Nanobody recognition of a ketosteroid isomerase-like protein

The target is a ketosteroid isomerase-like protein from Rhizomicrobium.

Target sequence: MRPAQIFAALATLAAATMGAYAAPKDELIATDKAFSEMSAEKGMHAAFLAYMTDDARLFQGPTPPLSGKAAIAAAFAEEEKSPHYKAQKLTWTPLEAEASSDGTLGWTRGTWVYTVPGEKDAPIKVTGYYVTEWRRQTDGSYKFCLDIGGADKH

Starting nanobody, numbered sequentially along the chain: QVQLVESGGGSVQAGGSLRLSCAASGNTSGTLYMGWFRQAPGKEREGVAALMKKFGVPYYADSVKGRFTVSLDNAKNTVYLQMNSLKPEDTALYYCAATYDYVDDLDSFKRKVDYWGQGTQVTVSA

A model of the two together, with the target as the first chain:
């Protein structure tokens, strides 16, 4: 066996093992990034509906959460009556994740940016923070079951 | 067609509390902001509090910060103004307002209001 073949095999194995065994927290960060990218590309309501569990909870202020995909979809449909909905952008940056030892449950946290058209083409920008709780599905993907956040005061 | 229905106004002694309600119906159910303005006799209507409905982001006039709280019941599309530690200078006709537009502050909200309520009187005696 030539030394070059041994090094190529080791490099291939190292790349394969790193890709195949990504830590659950790295999978959560990647999932949350994809969620944000879908929000930017397809709209925030489409992204939320695609990434949530059927029993998801969305918290908005001190009121009880919106509970379940059907109720959340109905609330989204109501917001879409706004003539400005399609100009609204919500994106976020995952900063940290942790998962249970078996990877079945985990959370991500980060910061969000909500942008809409403002006066004289200057966009209005609202920023804030979030925590999203994720549940691993039977197909191995993650969907969020709980989402909560708040806006920065500025 | 579009209606904002206010309730909860009345008279109270200084230091007391009142809770105003504003129920939205019709086309206002899709508005992005709801909030409260007030007008004392001889003064211009001024912003008191507003709520960005989607994220529950509140905005307050400096004169009411820490005393008033704006909140929303999403299921009823109803905005509330909890008014604590009331002062005689809070005496005014209070108006509910709603807009489909995004706003930076209470002054921009005032310029962009799509719907006004009829107003409810709050009187605070010394």
């Amino acid at each position: 066996m030539r030394p070059a073949q041994i090094f190529a095999a080791l490099a291939t194995l190292a790349a394969a093992t790193m890709g195949a065994y990504a830590a659950p927290k790295d999978e959560l960060i990647a999932t949350d990034k994809a969620f944000s990218e879908m929000s930017a590309e397809k709209g925030m309501h489409a992204a939320f509906l695609a990434y949530m569990t059927d029993d998801a909870r969305l918290f908005q202020g001190p009121t009880p959460p919106l509970s379940g995909k059907a109720a959340i979809a109905a609330a989204f449909a109501e917001e879409e009556k706004s003539p400005h909905y399609k100009a609204q952008k919500l994106t976020w940056t995952p900063l940290e994740a942790e998962a249970s030892s078996d990877g079945t449950l985990g959370w991500t946290r980060g910061t969000w940016v909500y942008t809409v058209p403002g006066e004289k083409d200057a966009p209005i920008k609202v920023t804030g923070y979030y925590v999203t709780e994720w549940r691993r599905q039977t197909d191995g993907s993650y969907k969020f079951c709980l989402d909560i956040g708040g806006a920065d005061k500025h | 067609q579009v209606q904002l229905v206010e309730s909860g106004g009345g008279s109270v002694q200084a230091g007391g509390s009142l809770r105003l309600s504003c129920a939205a119906s019709g086309n206002t159910s899709g508005t992005l902001y709801m909030g409260w303005f007030r007008q004392a006799p001889g003064k211009e209507r001024e912003g008191v509090a507003a709520l960005m409905k989607k994220f529950g982001v509140p905005y307050y006039a400096d004169s009411v910060k820490g005393r008033f709280t704006v909140s929303l019941d999403n299921a009823k599309n109803t905005v509330y103004l909890q008014m604590n530690s009331l002062k005689p200078e809070d005496t005014a006709l209070y108006y509910c307002a709603a807009t489909y537009d995004y706003v930076d502050d209470l002054d921009s909200f005032k310029r962009k209001v799509d719907y006004w309520g009829q107003g409810t009187q709050v009187t605070v005696s010394a």

All structures described here are computed, and every gain, loss or unchanged result is likewise an estimate rather than a measurement.

Design 1. The edit F55W replaces a CDR2 phenylalanine that rests on the target's strand residues L90, W112 and Y114. It is predicted to improve binding, and the design becomes the parent sequence. W55 keeps those partners, while binder M52 gains contact with target V126 and binder D104 forms a hydrogen bond to the backbone of target E119. The larger ring probably covers the hydrophobic patch more fully.

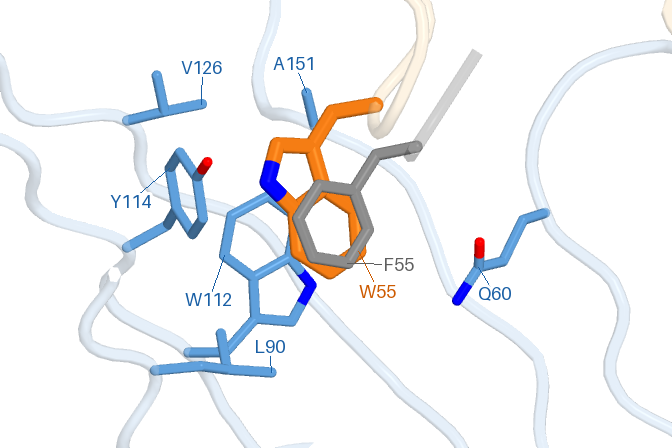
F55W near target L90, W112, Y114 and V126, with the old side chain in gray, the new one in orange and target residues in blue. In every panel, a dashed line is a polar contact in that particular model; the text goes by what most predictions agree on, which may be fewer bonds.

Design 2. W55E puts glutamate in place of the tryptophan lying against target L90, W112 and Y114. The edit is predicted to impair binding severely and is discarded. No reliable bound arrangement emerges. A charged carboxylate is costly to strip of water, and this nonpolar surface probably offers little in return.

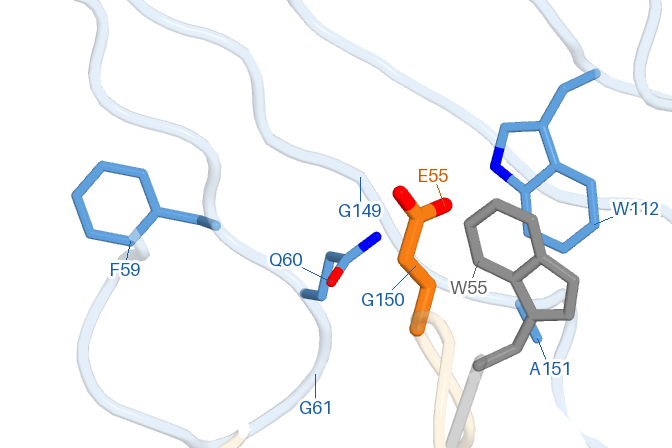
W55E with target F59, Q60, W112 and A151.

Design 3. In CDR1, N27W enlarges a residue that only grazes the target's helical E78 and K81. Predicted binding is essentially unchanged, so the parent sequence stays. W27 finds no lasting partner, and binder S29 stops packing against E78. A large ring seems to add nothing without a surface to cover.

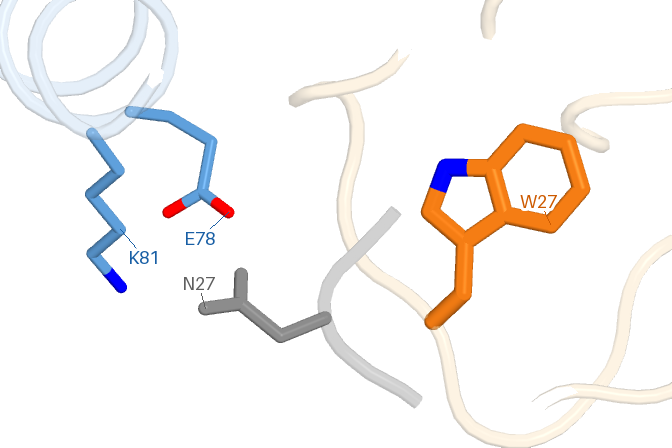
N27W beside target E78 and K81.

Design 4. S29D and G30R in CDR1 are combined with S108F in CDR3. In the parent sequence, S29 packs against and hydrogen-bonds to target E78, G30 skims target E78 and S82, and S108 brushes target E119. Together the edits are predicted to impair binding, and none is kept. D29 loses hold of the target, R30 lies against K81, and F108 meets E119, whose backbone bond to binder D104 disappears. Like charges at D29 and E78, or at R30 and K81, may be responsible, but the effects cannot be separated.

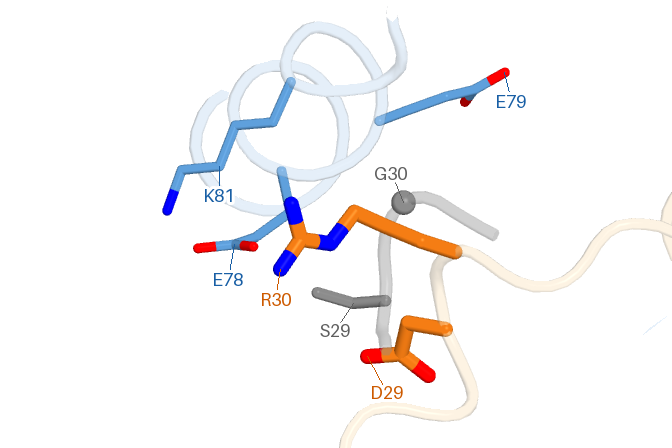
G30R and S29D near target E78, E79 and K81.

Design 5. V57A shortens a CDR2 side chain that leans on target H154. The smaller residue is predicted to impair binding and is not retained. A57 has no persistent contact, and the nanobody shifts, parting binder M52 from target V126 and binder K54 from target M44. Valine probably helps to seat CDR2, and new packing by CDR3 does not appear to compensate.

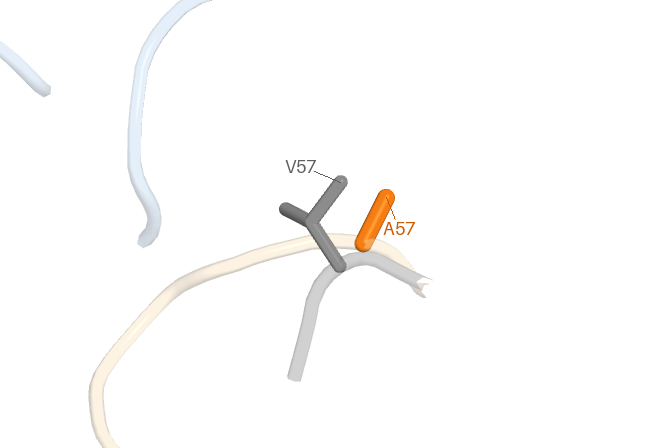
V57A, with the old binder superimposed on the new pose.

Design 6. D101P alters a CDR3 residue that sits against the target's loop residue H84. This edit is predicted to impair binding greatly, leaving the parent sequence in place. The nanobody moves, P101 only skirts target P117 and G118, and binder Y102 loses its hydrogen bond to the H84 backbone. Proline restricts the main chain and lacks a polar side chain, either of which could unsettle the fit around H84.

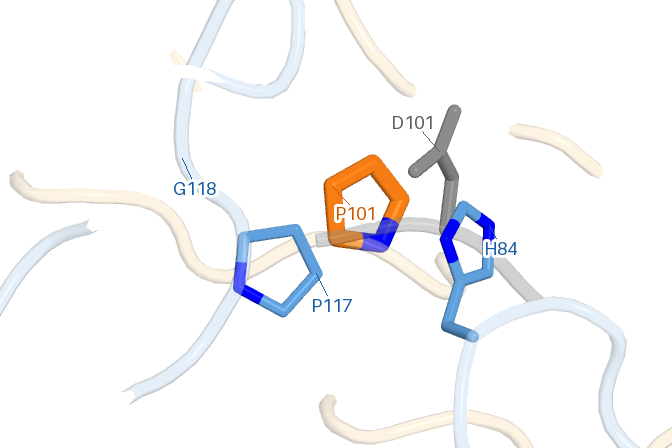
D101P with target H84, P117 and G118.

Design 7. S29R, K54Y and Y102F edit all three binding loops. S29 hydrogen-bonds to target E78, while K54 packs against target M44 and Y114 and forms a salt bridge with E79. Y102 touches target H84, Q88, V116 and P117, hydrogen-bonding to Q88 and the H84 backbone. The set is predicted to impair binding sharply and is dropped. No dependable complex is obtained. Loss of the salt bridge is a plausible cause, though this design does not isolate it.

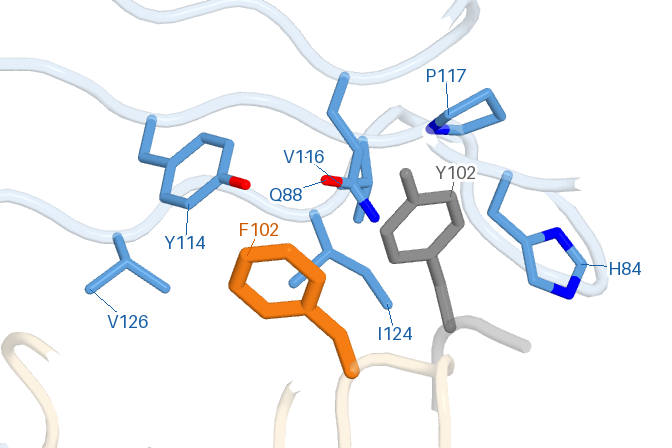
Y102F among target H84, Q88, Y114, V116 and P117.

Design 8. K54H changes only the CDR2 lysine that contacts target M44 and Y114 and pairs with E79. It is predicted to impair binding heavily, and lysine stays. The model again fails to settle on a convincing pose. Histidine is shorter and mostly uncharged, so, like tyrosine, it probably cannot replace a flexible chain that crosses Y114 and delivers a positive charge to E79.

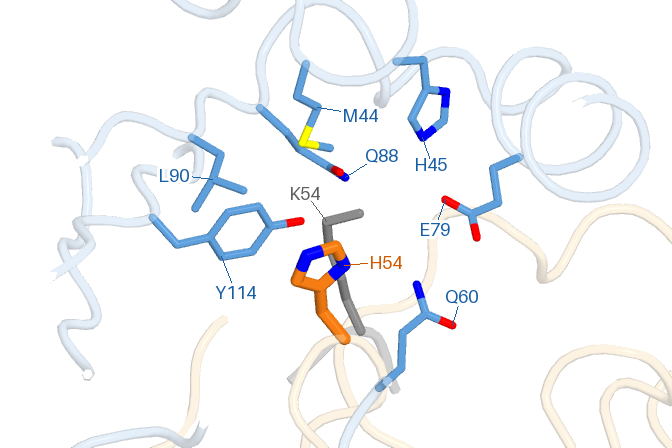
K54H with target M44, E79 and Y114.

Design 9. W55L accompanies D101G and Y102I. The original W55 covers target L90, W112 and Y114, D101 meets H84, and Y102 spans H84, Q88, V116 and P117. The combination is predicted to impair binding drastically and is set aside. With no trustworthy pose, the cause is uncertain. Leucine may cover too little of the strand surface, and glycine may loosen CDR3.

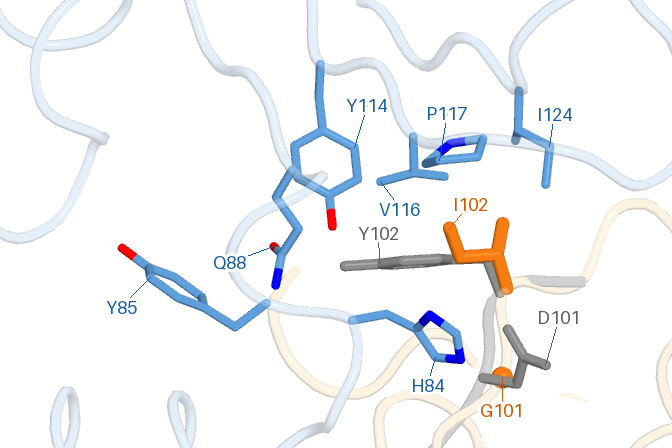
Y102I and D101G near target H84, Q88 and V116, with the variant superimposed on the earlier design's pose.

Design 10. Y102F, V103A and R111S all fall in CDR3. They replace the tyrosine bonded to target Q88 and the H84 backbone, a valine grazing target I124, and an arginine paired with target E119. The predicted effect on binding is neutral, and the parent sequence is unchanged. F102 keeps the packing and adds target A87 but makes neither hydrogen bond, while A103 still grazes I124. S111 has no stable partner, although binder S108 now hydrogen-bonds to E119. The tyrosine hydroxyl and the salt bridge thus appear dispensable in this combination.

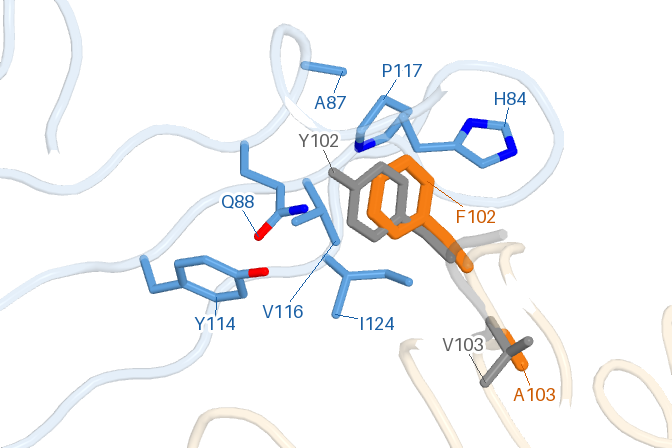
Y102F and V103A with target H84, A87, Q88, V116 and I124.

Design 11. Y100W exchanges a CDR3 ring resting on target P83 for a larger one. Binding is predicted to stay about level, and the edit is not adopted. W100 makes only glancing contact with target S82 and H84. Elsewhere, binder V57 gains target V126 while binder D104 loses target I124, among other changes that may cancel out.

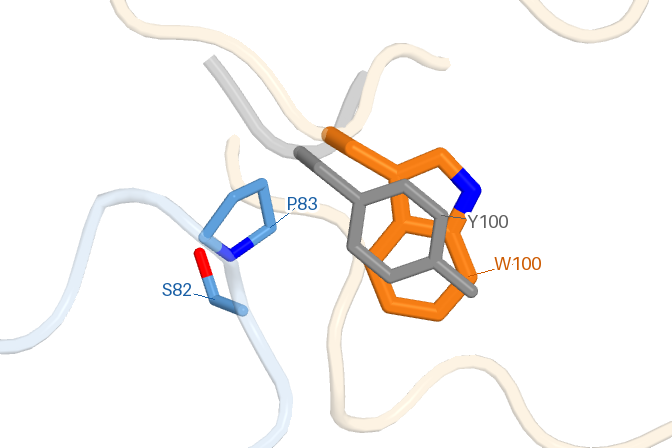
Y100W beside target S82 and P83.

Design 12. D104N removes the charge from a CDR3 residue that touches target I124 and hydrogen-bonds to the backbone of E119, close to that residue's acidic side chain. The edit is predicted to improve binding and enters the parent sequence. N104 preserves both contacts, packs against target G118 and adds a hydrogen bond to the A122 backbone. The amide probably relieves repulsion while supplying a hydrogen-bond donor. Binder K54 loses target M44, suggesting that this contact is expendable.

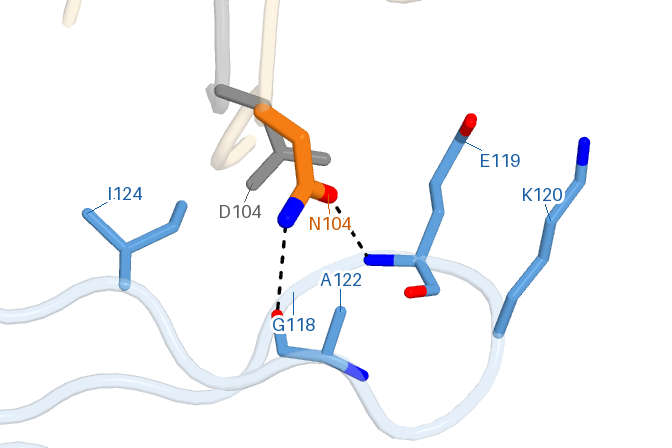
D104N with target G118, E119, A122 and I124.

Design 13. G30L adds a side chain at a CDR1 position with no regular target contact in the parent sequence. Leucine is predicted to improve binding and is carried forward. L30 packs against target K81 and S82, at the end of a helix. It probably uses the nonpolar stem of K81 without bringing a like charge, as the arginine of design 4 does.

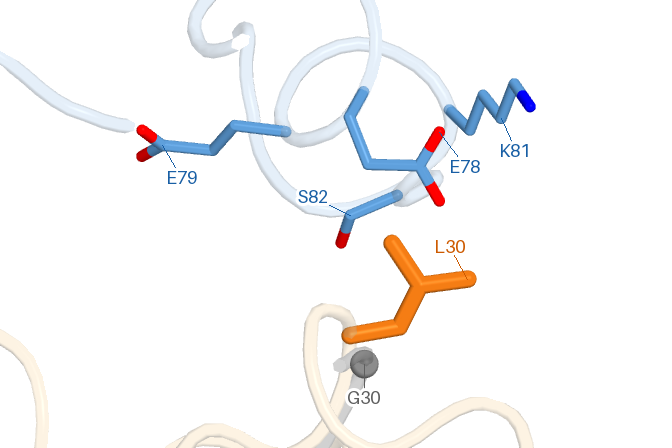
G30L near target E78, E79, K81 and S82.

Design 14. T31I in CDR1 joins Y100E and Y102L in CDR3. T31 has no consistent target partner, and the Y100 backbone hydrogen-bonds to target H84. Y102 packs against target H84 and V116 and bonds to the H84 backbone. The edits are jointly predicted to improve binding, and all pass into the parent sequence. I31 remains without a partner, E100 only brushes H84, and L102 contacts H84, V116 and I124. Binder R111 and K112 leave target E119 and form salt bridges with D121, and N104 loses its bond to E119. The leucine packing or the new charge pairing could explain the gain, but no single edit can be credited.

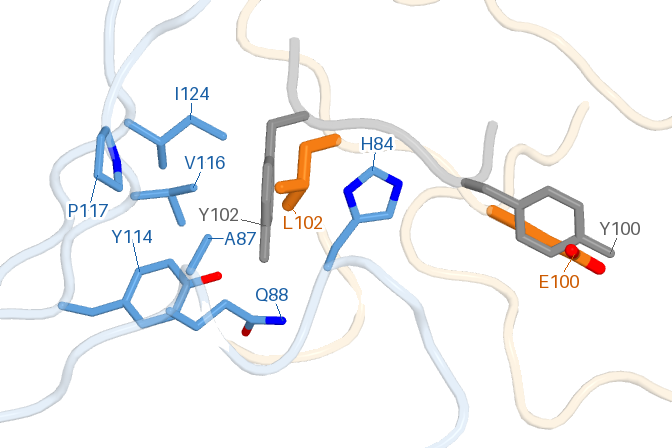
Y102L and Y100E with target H84, Q88, V116 and I124.

Design 15. L32V in CDR1, V57A in CDR2 and K112I in CDR3 are applied together. L32 rests on target H84, V57 contacts target V126 and H154, and K112 pairs with target D121. These edits are predicted to impair binding markedly and are rejected. No credible pose remains. V57A is already unfavorable alone in design 5, and trimming L32 or removing the charge of K112 may compound the loss.

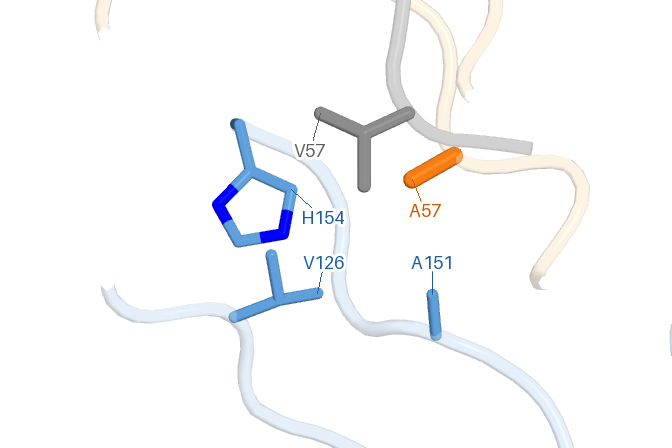
V57A near target V126, A151 and H154.

Design 14 is the best overall. It carries G30L, T31I, F55W, Y100E, Y102L and D104N, has a confidently modelled interface, and is predicted to bind far better than the starting nanobody.

Final sequence: QVQLVESGGGSVQAGGSLRLSCAASGNTSLILYMGWFRQAPGKEREGVAALMKKWGVPYYADSVKGRFTVSLDNAKNTVYLQMNSLKPEDTALYYCAATEDLVNDLDSFKRKVDYWGQGTQVTVSA

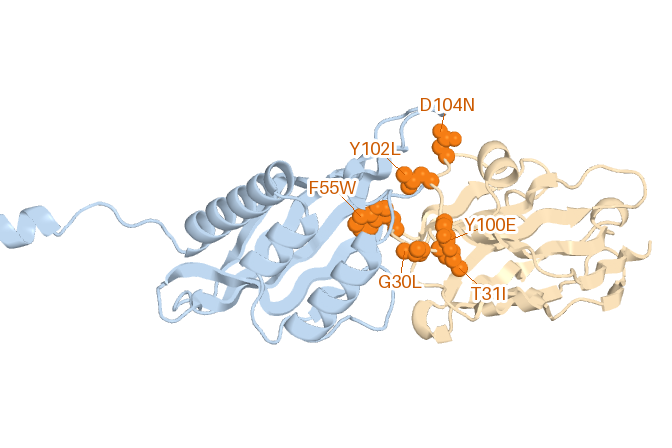
The final complex, with the target in pale blue, the binder in pale orange and side chains that differ from the start as orange spheres.

For this target, the predictions favor a CDR2 with a large aromatic residue at binder position 55, covering target L90, W112, Y114 and V126. Beside it, lysine at 54 reaches target E79, and valine at 57 contacts V126 and H154. In CDR1, leucine at 30 suits target K81 and S82, while L32 rests on H84.

In CDR3, the favored arrangement has aspartate at 101 bonded to target H84, a hydrophobic side chain at 102 against H84, V116 and I124, and a neutral amide at 104 facing the A122 backbone. Binder R111 and K112 pair with target D121, although their separate contributions are untested.

The predictions argue against an acid at binder position 55 or 104, a ring replacing the lysine at 54, alanine at 57 and proline at 101. Tryptophan at 27 or 100 brings no predicted benefit, so added bulk appears useful only where the target offers a surface to receive it.